# Reading a binder interface on VapC9, one mutation at a time

The target is Ribonuclease VapC9 from Candidatus Micrarchaeota, a member of the VapC family of toxin ribonucleases. The surface the binder covers has three parts. One is a helix running from Lys56 through Met59, Arg62, Leu63 and Lys66 to Leu67. Beside it sit Pro16 and Phe17, followed by the loop of Lys20, Ile21 and Asp22. At the far end is a short loop with Ile54 and Gly55. It is a greasy strip edged with positive charge.

Target sequence: MPPRPVILDTNFLLIPFQFKIDIFRELEYLIEVSHSYVISSKTIKELQKLGKLIGKNGMAARLALKLVIANEKKIETVESQEYVDDWIVDYAQKNNAIVCTNDSELRKRLRRLDIKVITMKSKSKLGYV

The binder is an 85-residue helical minibinder. Its second and third helices, and the loop joining them, make the contacts.

Starting design: MREELEREKEELKRELKRLNRKKGGSDEEVDSFVDFLEIYPDLAPEVEEAFKEFLEDVFTEEEIREVERRIERLVRVLREIRRAQ

Predicted structure:
């Protein structure tokens, strides 16, 4: 069986620095099926751009990129020309993906399409919506 | 002991905050840095490099070496705390 794709958006990758949550440990616990992670190429470019900023936000983005590299065996980067949210919806529908996002508008779109969503439930916890 | 390790962690954080404040940085930056390192201690070289990037414009080489020593000790302490879980 192919592993179920799990999409990580930009804001989700910033969580470990912002909220002290080990997102991969939490996701391994929550997702009870074989899975692998997927990131849009636009997400990588956004983190690279944010990583040029001085201060906490730049540090968070640079560390998020290092976290992606450290987990590269289980993360696939997919080239995308579309806006990230539109790509996320399309990819998740076509591939039966789970989507990790804190964006309330994206979450509403995904829920209307019966796509499984994982979000922050508190400053210390992830969970399904 | 876990209590002694937590005490040493907090002392090292205070020392890093003192240095960070000399460059105009916030205590929150150090707290975030240490919390991330506690979660992912194997990324310590990357975190150290990111933190040092802000210090090099303000501090002497001796002060930067002090930061390096503090971070090295912090990584060891955080790994011991993680093992105790």
């Amino acid at each position: 069986m192919p592993p179920r794709p799990v999409i990580l958006d930009t804001n989700f990758l910033l969580i470990p620095f912002q909220f002290k949550i080990d997102i991969f440990r939490e996701l391994e616990y929550l997702i009870e099926v074989s899975h692998s992670y997927v990131i849009s190429s636009k997400t990588i470019k956004e983190l690279q751009k944010l990583g040029k900023l001085i201060g906490k936000n730049g540090m968070a983005a640079r560390l998020a990129l290092k976290l992606v590299i450290a987990n590269e065996k289980k993360i696939e980067t997919v080239e995308s020309q579309e806006y990230v949210d539109d790509w996320i919806v399309d990819y998740a529908q076509k591939n039966n993906a789970i989507v990790c996002t804190n964006d309330s508008e994206l979450r509403k779109r995904l829920r209307r399409l019966d796509i499984k969503v994982i979000t922050m439930k508190s400053k210390s916890k992830l969970g399904y919506v | 002991m876990r209590e002694e390790l937590e005490r040493e962690k907090e002392e090292l954080k205070r020392e890093l905050k003192r240095l960070n404040r000399k460059k105009g940085g916030s205590d929150e930056e150090v707290d975030s840095f240490v919390d991330f390192l506690e979660i992912y201690p194997d990324l310590a070289p990357e975190v150290e490099e990111a933190f040092k990037e802000f210090l090099e414009d303000v501090f002497t080489e001796e002060e930067i070496r002090e930061v390096e020593r503090r971070i090295e000790r912090l990584v060891r302490v955080l790994r011991e705390i993680r093992r105790a879980q």

Everything said here about structure and binding comes from computer prediction, not from measurement. Each variant was built on the running best, which changed only when a variant was predicted to bind better.

## Helix 2 at the Lys20 loop, and the middle of helix 3

The first variant put lysine in place of Asp35. This helix 2 residue packed against the target's Lys20 and formed a salt bridge with it. Introducing the lysine was predicted to decrease the binder's affinity for the target, so the starting design stayed the running best. The new side chain could not be placed reliably, but two positive charges facing each other probably repel.

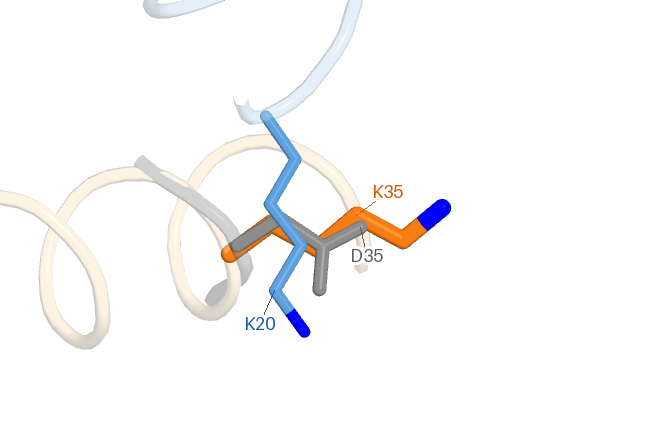
Close-up of lysine in place of Asp35 near the target's Lys20, with the old side chain gray, the new one orange and the target blue. Only one of the repeated predictions is pictured each time, with dashes for its possible hydrogen bonds; a bond that most other predictions lack is treated as absent in the text.

The next variant carried two mutations: leucine in place of Asp35, and alanine in place of Ile39, which lay one turn further along and packed on the target's Lys20, Ile21 and Asp22. Here's my read on the pair: probably a loss in predicted affinity, and it was not kept. Neither new side chain had a trustworthy position. The pair gives up a charge partner for Lys20 and much of a greasy side chain, and the two effects can't be separated.

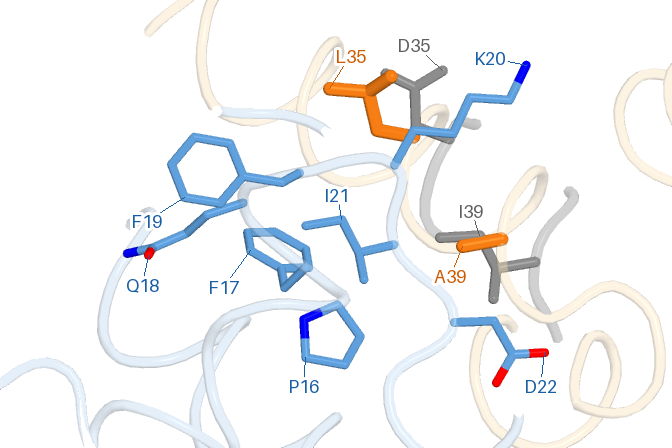
Close-up of leucine in place of Asp35 and alanine in place of Ile39, with target residues Pro16 to Asp22 drawn.

On helix 3, leucine replaced Ala50, a small residue that only grazed the target's Met59. In terms of predicted binding, this presumably left the binder on par with the running best, which stayed as it was. Leu50 packed on Arg62 and Leu63, but the binder's Phe54 lost its contacts with Ile54 and Gly55. The gain and the loss may roughly cancel.

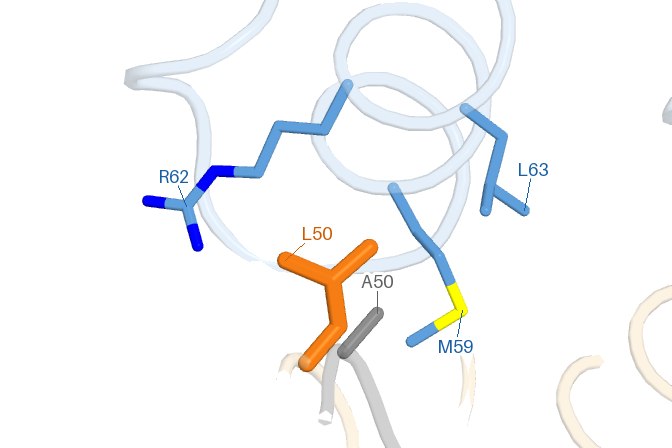
Close-up of leucine in place of Ala50, with the target's Met59, Arg62 and Leu63 drawn.

Another pair again put leucine in place of Asp35, this time with tyrosine in place of Ile39. The old residues were the salt-bridge partner of Lys20 and the greasy contact on Lys20, Ile21 and Asp22. Introducing both was predicted to decrease affinity, and the variant was set aside. The model gave no dependable placement for either residue. Losing the negative charge at position 35 could account for this, though tyrosine may share the blame.

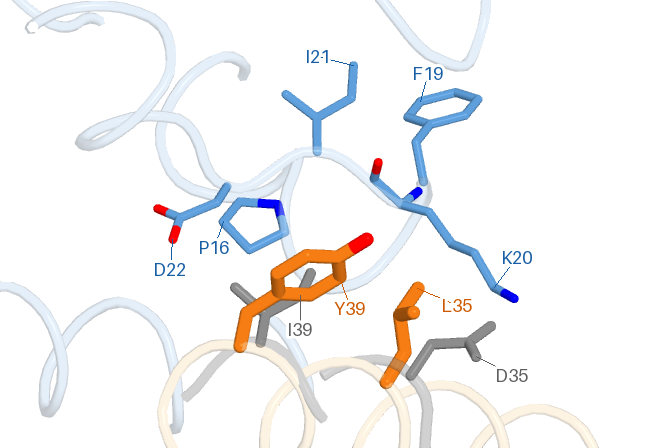
Close-up of leucine in place of Asp35 and tyrosine in place of Ile39, with the target's Pro16, Phe19, Lys20, Ile21 and Asp22 drawn.

Position 39 was then changed alone, with glutamate in place of Ile39 and its contacts on the Lys20 loop. Here's my read on this mutation: probably a loss in predicted affinity, leaving the running best in place. The glutamate's position was uncertain. It swaps a greasy side chain for a charged one, and Asp22 nearby is likely to be an unwelcoming neighbor.

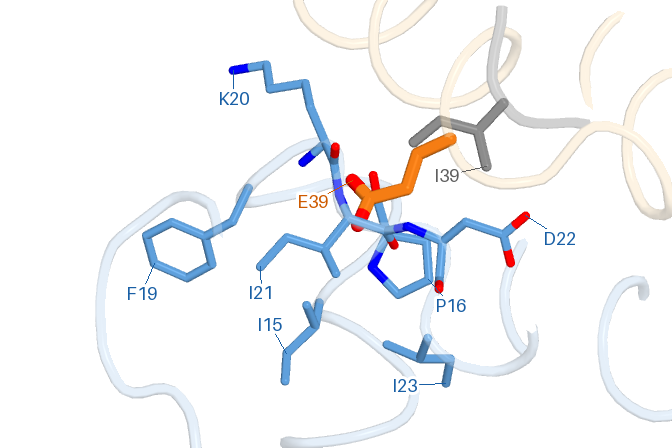
Close-up of glutamate in place of Ile39, laid onto the earlier design's pose, with target residues Ile15, Pro16 and Phe19 to Ile23 drawn.

## Helix 3 along Met59, Arg62 and Leu63

The next variant combined arginine in place of Phe54 with isoleucine in place of Leu78. Phe54 packed on the target's Ile54, Gly55 and Met59, while Leu78, on helix 4, had no steady contact with the target. In terms of predicted binding, the pair presumably makes the binder superior to the running best, and it became the new one. The contacts don't explain this: Arg54 only just reached Arg62, which has the same charge. Elsewhere, the binder's Leu43 picked up Ala70. Which mutation mattered is unknown.

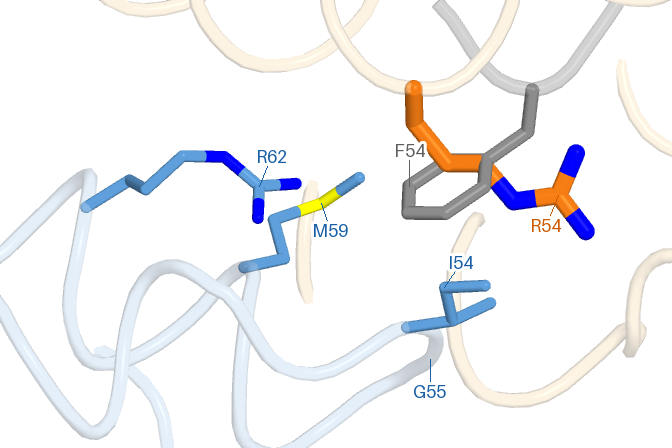
Close-up of arginine in place of Phe54, with the target's Ile54, Gly55, Met59 and Arg62 drawn.

From this new base, leucine replaced Val47 and aspartate replaced Ala50, both of which packed on the target's Leu63. Introducing the two was predicted to leave affinity unchanged, so neither was carried forward. Leu47 stayed on Leu63, and Asp50 packed on Arg62 and Lys66 with a salt bridge to Arg62. Glu28 also gained Lys56, but Glu49 lost its salt bridge with Lys66. One charge pair may simply have been traded for another.

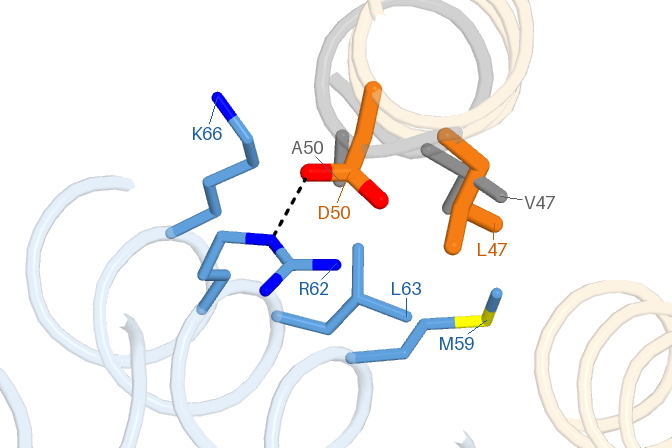
Close-up of leucine in place of Val47 and aspartate in place of Ala50, with the target's Met59, Arg62, Leu63 and Lys66 drawn.

Next came methionine in place of Phe33, a helix 2 residue packed on the target's Met59, together with glutamate in place of Val47, which packed on Leu63. Here's my read on the pair: probably a large loss in predicted affinity, and the running best stood. Neither new side chain was placed with confidence. A charge set against greasy Leu63 is a likely contributor, but the loss of the Phe33 ring can't be ruled out.

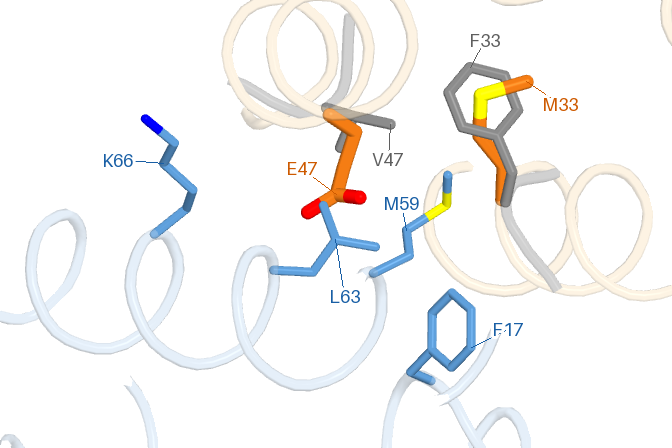
Close-up of methionine in place of Phe33 and glutamate in place of Val47, laid onto the earlier design's pose, with the target's Phe17, Met59, Leu63 and Lys66 drawn.

## Helix 2 between Phe17 and Lys20

Valine in place of Ile39 was a gentler change at the residue resting on Lys20, Ile21 and Asp22. In terms of predicted binding, it presumably makes the binder on par with the running best, which was kept. Val39 still packed on Lys20 and Asp22. Glu28 gained Lys56 and Glu29 gained Met59, while Ser32 lost Phe17 and Phe36 lost Pro16. Valine is slightly smaller but just as greasy, which probably explains why so little changed.

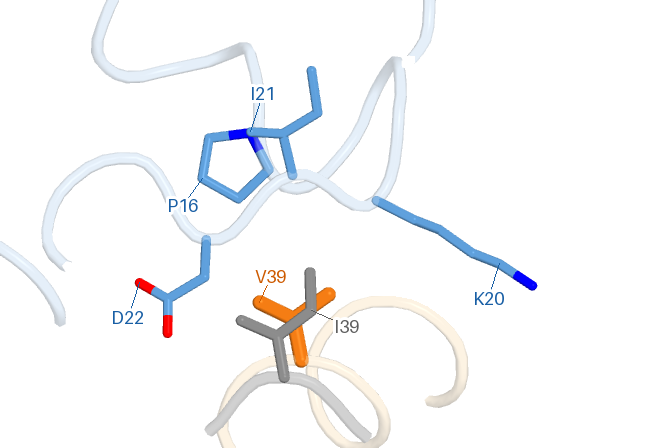
Close-up of valine in place of Ile39, with the target's Pro16, Lys20, Ile21 and Asp22 drawn.

The following variant had aspartate in place of Ser32, which packed on the target's Phe17, and histidine in place of Arg54, which barely met Arg62. Introducing both was predicted to decrease affinity, so they were dropped. Neither residue's new position was clear. The contacts offer no reason, and the pair leaves open which mutation did the harm.

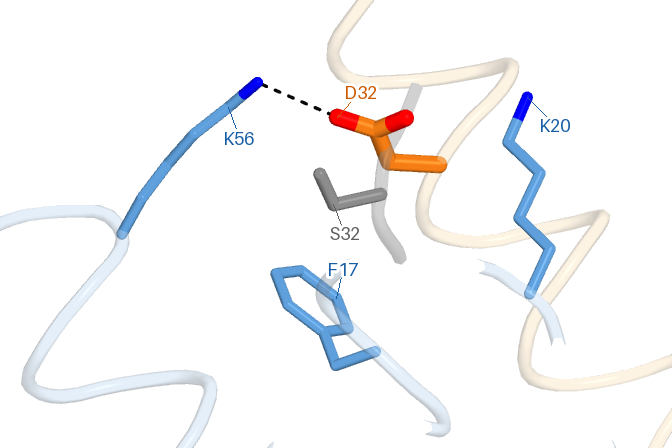
Close-up of aspartate in place of Ser32, with the target's Phe17, Lys20 and Lys56 drawn.

Glutamine then replaced Glu38, which packed on the target's Lys20 and held it in a salt bridge. Here's my read on this mutation: probably a loss in predicted affinity, with no change to the running best. The glutamine could not be placed reliably. It is nearly the same size as glutamate but uncharged, so the lost attraction to Lys20 is the likeliest cause.

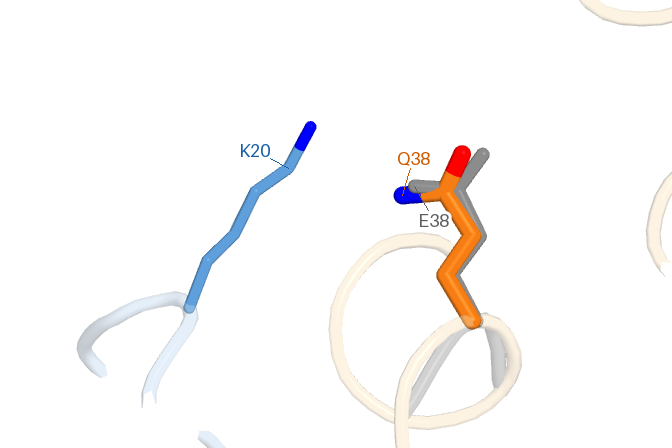
Close-up of glutamine in place of Glu38, with the target's Lys20 drawn.

Isoleucine in place of Phe36 changed an aromatic residue that packed on the target's Pro16, Phe17 and Leu63 together. In terms of predicted binding, it presumably makes the binder far inferior to the running best, which remained. No secure placement emerged for the isoleucine. It is greasy too, so the smaller size and missing ring are the probable problem.

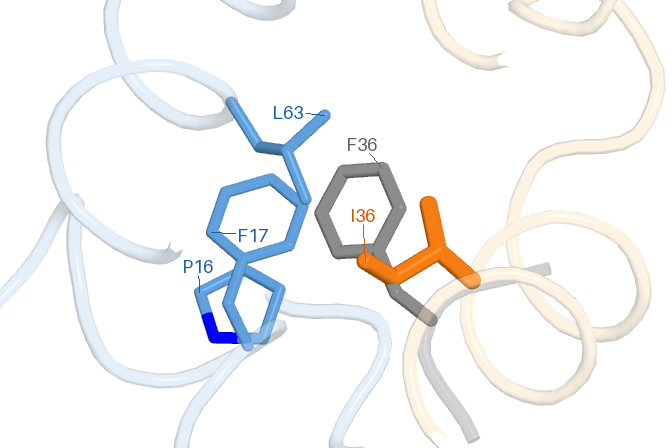
Close-up of isoleucine in place of Phe36, with the target's Pro16, Phe17 and Leu63 drawn.

## The connecting loop and the outer side of helix 3

In the loop between the helices, glutamine replaced Leu43, which packed on the target's Leu67 and Ala70. Introducing it was predicted to decrease affinity, and Leu43 was retained. The new side chain's position was unresolved. A polar group facing two greasy residues is probably a poor match.

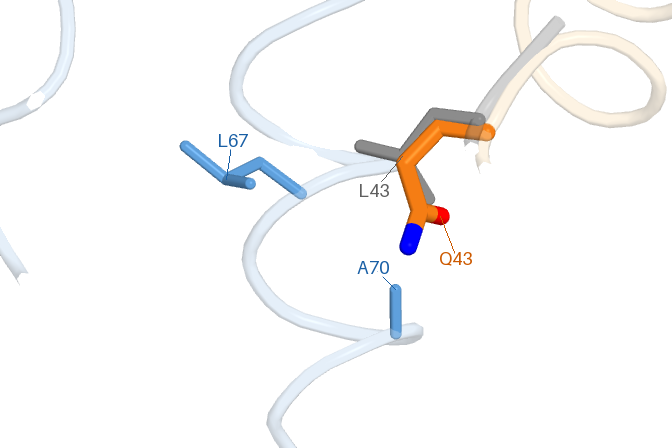
Close-up of glutamine in place of Leu43, with the target's Leu67 and Ala70 drawn.

Another pair put isoleucine in place of Arg54, which hardly met Arg62, and glutamate in place of Asp57, which had no steady target contact. Here's my read on the two: probably no real difference in predicted affinity, so the running best was unchanged. Ile54 packed on Met59, while Glu57 still had no steady contact. The extra greasy contact apparently added little overall.

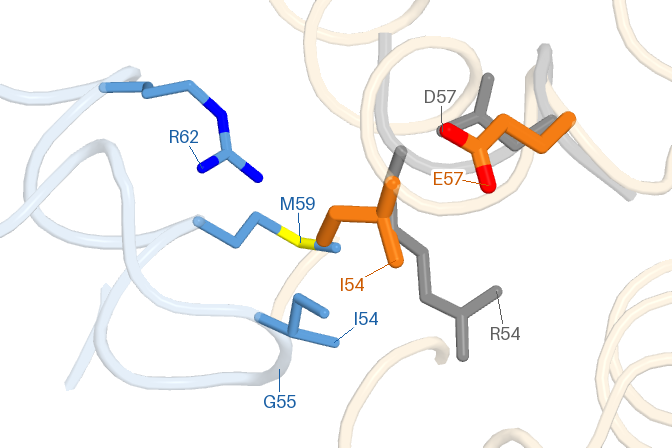
Close-up of isoleucine in place of Arg54 and glutamate in place of Asp57, with the target's Ile54, Gly55, Met59 and Arg62 drawn.

Next, aspartate replaced Glu49, which formed a salt bridge with the target's Lys66, and threonine replaced Arg54, still at the margin of Arg62. In terms of predicted binding, the pair presumably leaves the binder on par with the running best, and it went no further. Asp49 had only a faint contact with Lys66, perhaps because its side chain is shorter, and Thr54 was just as marginal at Arg62. Glu29 gained Met59 as Phe33 lost it.

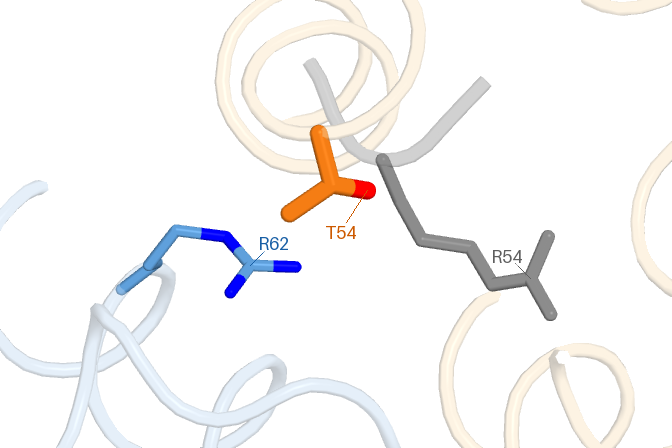
Close-up of threonine in place of Arg54, with the target's Arg62 drawn.

## Where the two helices meet Phe17 and Leu63

Two greasy residues came next: isoleucine in place of Glu29, which packed on the target's Gly55, and phenylalanine in place of Ser32, which packed on Phe17. Introducing both was predicted to decrease affinity, so the original residues stayed. Neither newcomer had a dependable position. Removing a negative charge from a positively charged neighborhood may have hurt, but the pair hides each mutation's share.

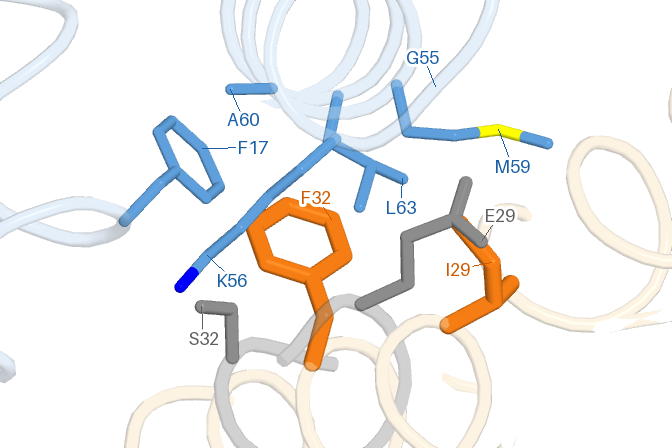
Close-up of isoleucine in place of Glu29 and phenylalanine in place of Ser32, with the target's Phe17, Gly55, Lys56, Met59, Ala60 and Leu63 drawn.

Leucine in place of Val47, the residue on Leu63, then returned alongside leucine in place of Ile64, a helix 4 residue without steady target contact. Here's my read on the pair: probably a gain in predicted affinity, making it the new running best. Leu47 still packed on Leu63. Ala50 gained Arg62 and Lys66, and Glu29 gained Met59, while Phe33 lost Met59. The larger Leu47 may fill the greasy contact better, but Ile64 changed too, so the credit is shared.

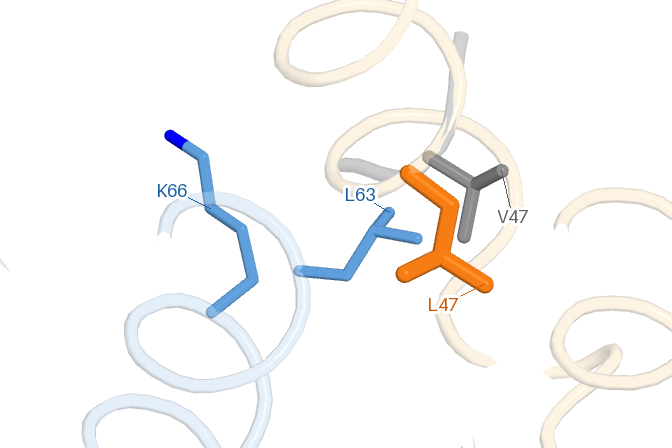
Close-up of leucine in place of Val47, with the target's Leu63 and Lys66 drawn.

On that base, glutamate replaced Ser32, which packed on Phe17. In terms of predicted binding, this single mutation presumably makes the binder far superior to the running best, and it was carried forward. Glu32 kept Phe17 and added a salt bridge with Lys20. The binder also shifted: Glu29 formed a salt bridge with Arg62, Phe33 regained Met59 and Phe36 reached Lys20, while Asp35 let go of Lys20. The new charge pairs probably help.

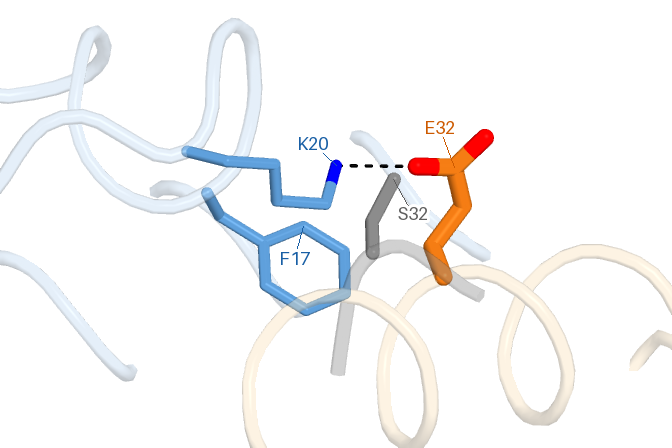
Close-up of glutamate in place of Ser32, with the target's Phe17 and Lys20 drawn.

That variant is the overall best, and its affinity is predicted to be far higher than the starting design's. It carries five mutations: glutamate at 32, leucine at 47, arginine at 54, leucine at 64 and isoleucine at 78.

Final design: MREELEREKEELKRELKRLNRKKGGSDEEVDEFVDFLEIYPDLAPELEEAFKERLEDVFTEEELREVERRIERLVRVIREIRRAQ

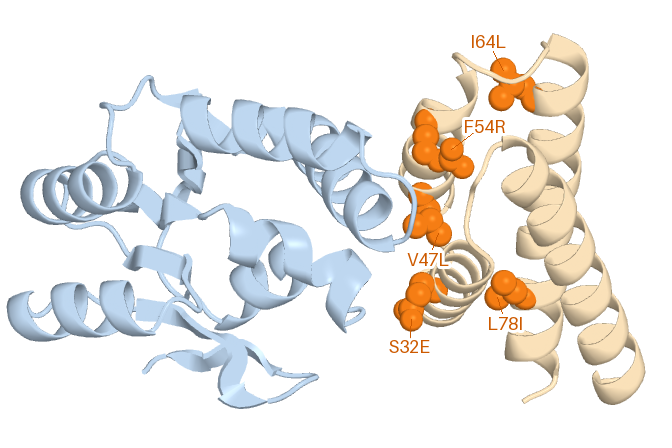
The whole final complex, with the target pale blue, the binder pale orange and the side chains that differ from the start shown as orange spheres.

## What this target wants from a binder

The predictions favor a greasy core. Phe36 sits at its center, and even isoleucine there looked far worse. Position 39 accepted isoleucine or valine, but not glutamate. Position 43 favored leucine over glutamine. Position 47 suits valine or leucine; glutamate there was part of a pair with a large predicted loss.

Around that core, the predictions favor negative charge facing the target's lysines and arginine. Glutamate at 32 has the clearest support, bridging Lys20, whereas aspartate and phenylalanine there appeared only in losing pairs. Glu38 also seemed to need its charge. Asp35 looked important early on, but in the final model Glu32 has taken over its salt bridge, so its current value is uncertain. Glu28 and Glu29 now pair with Lys56 and Arg62.

Positions 50 and 54 look more forgiving. Arginine at 54 arrived in a winning pair, yet it sits near Arg62 with the same charge, and isoleucine or threonine there, each in a pair, did about as well.

What the predictions disfavor is positive charge facing Lys20, charged or polar groups on the greasy strip, and a smaller side chain in place of Phe36.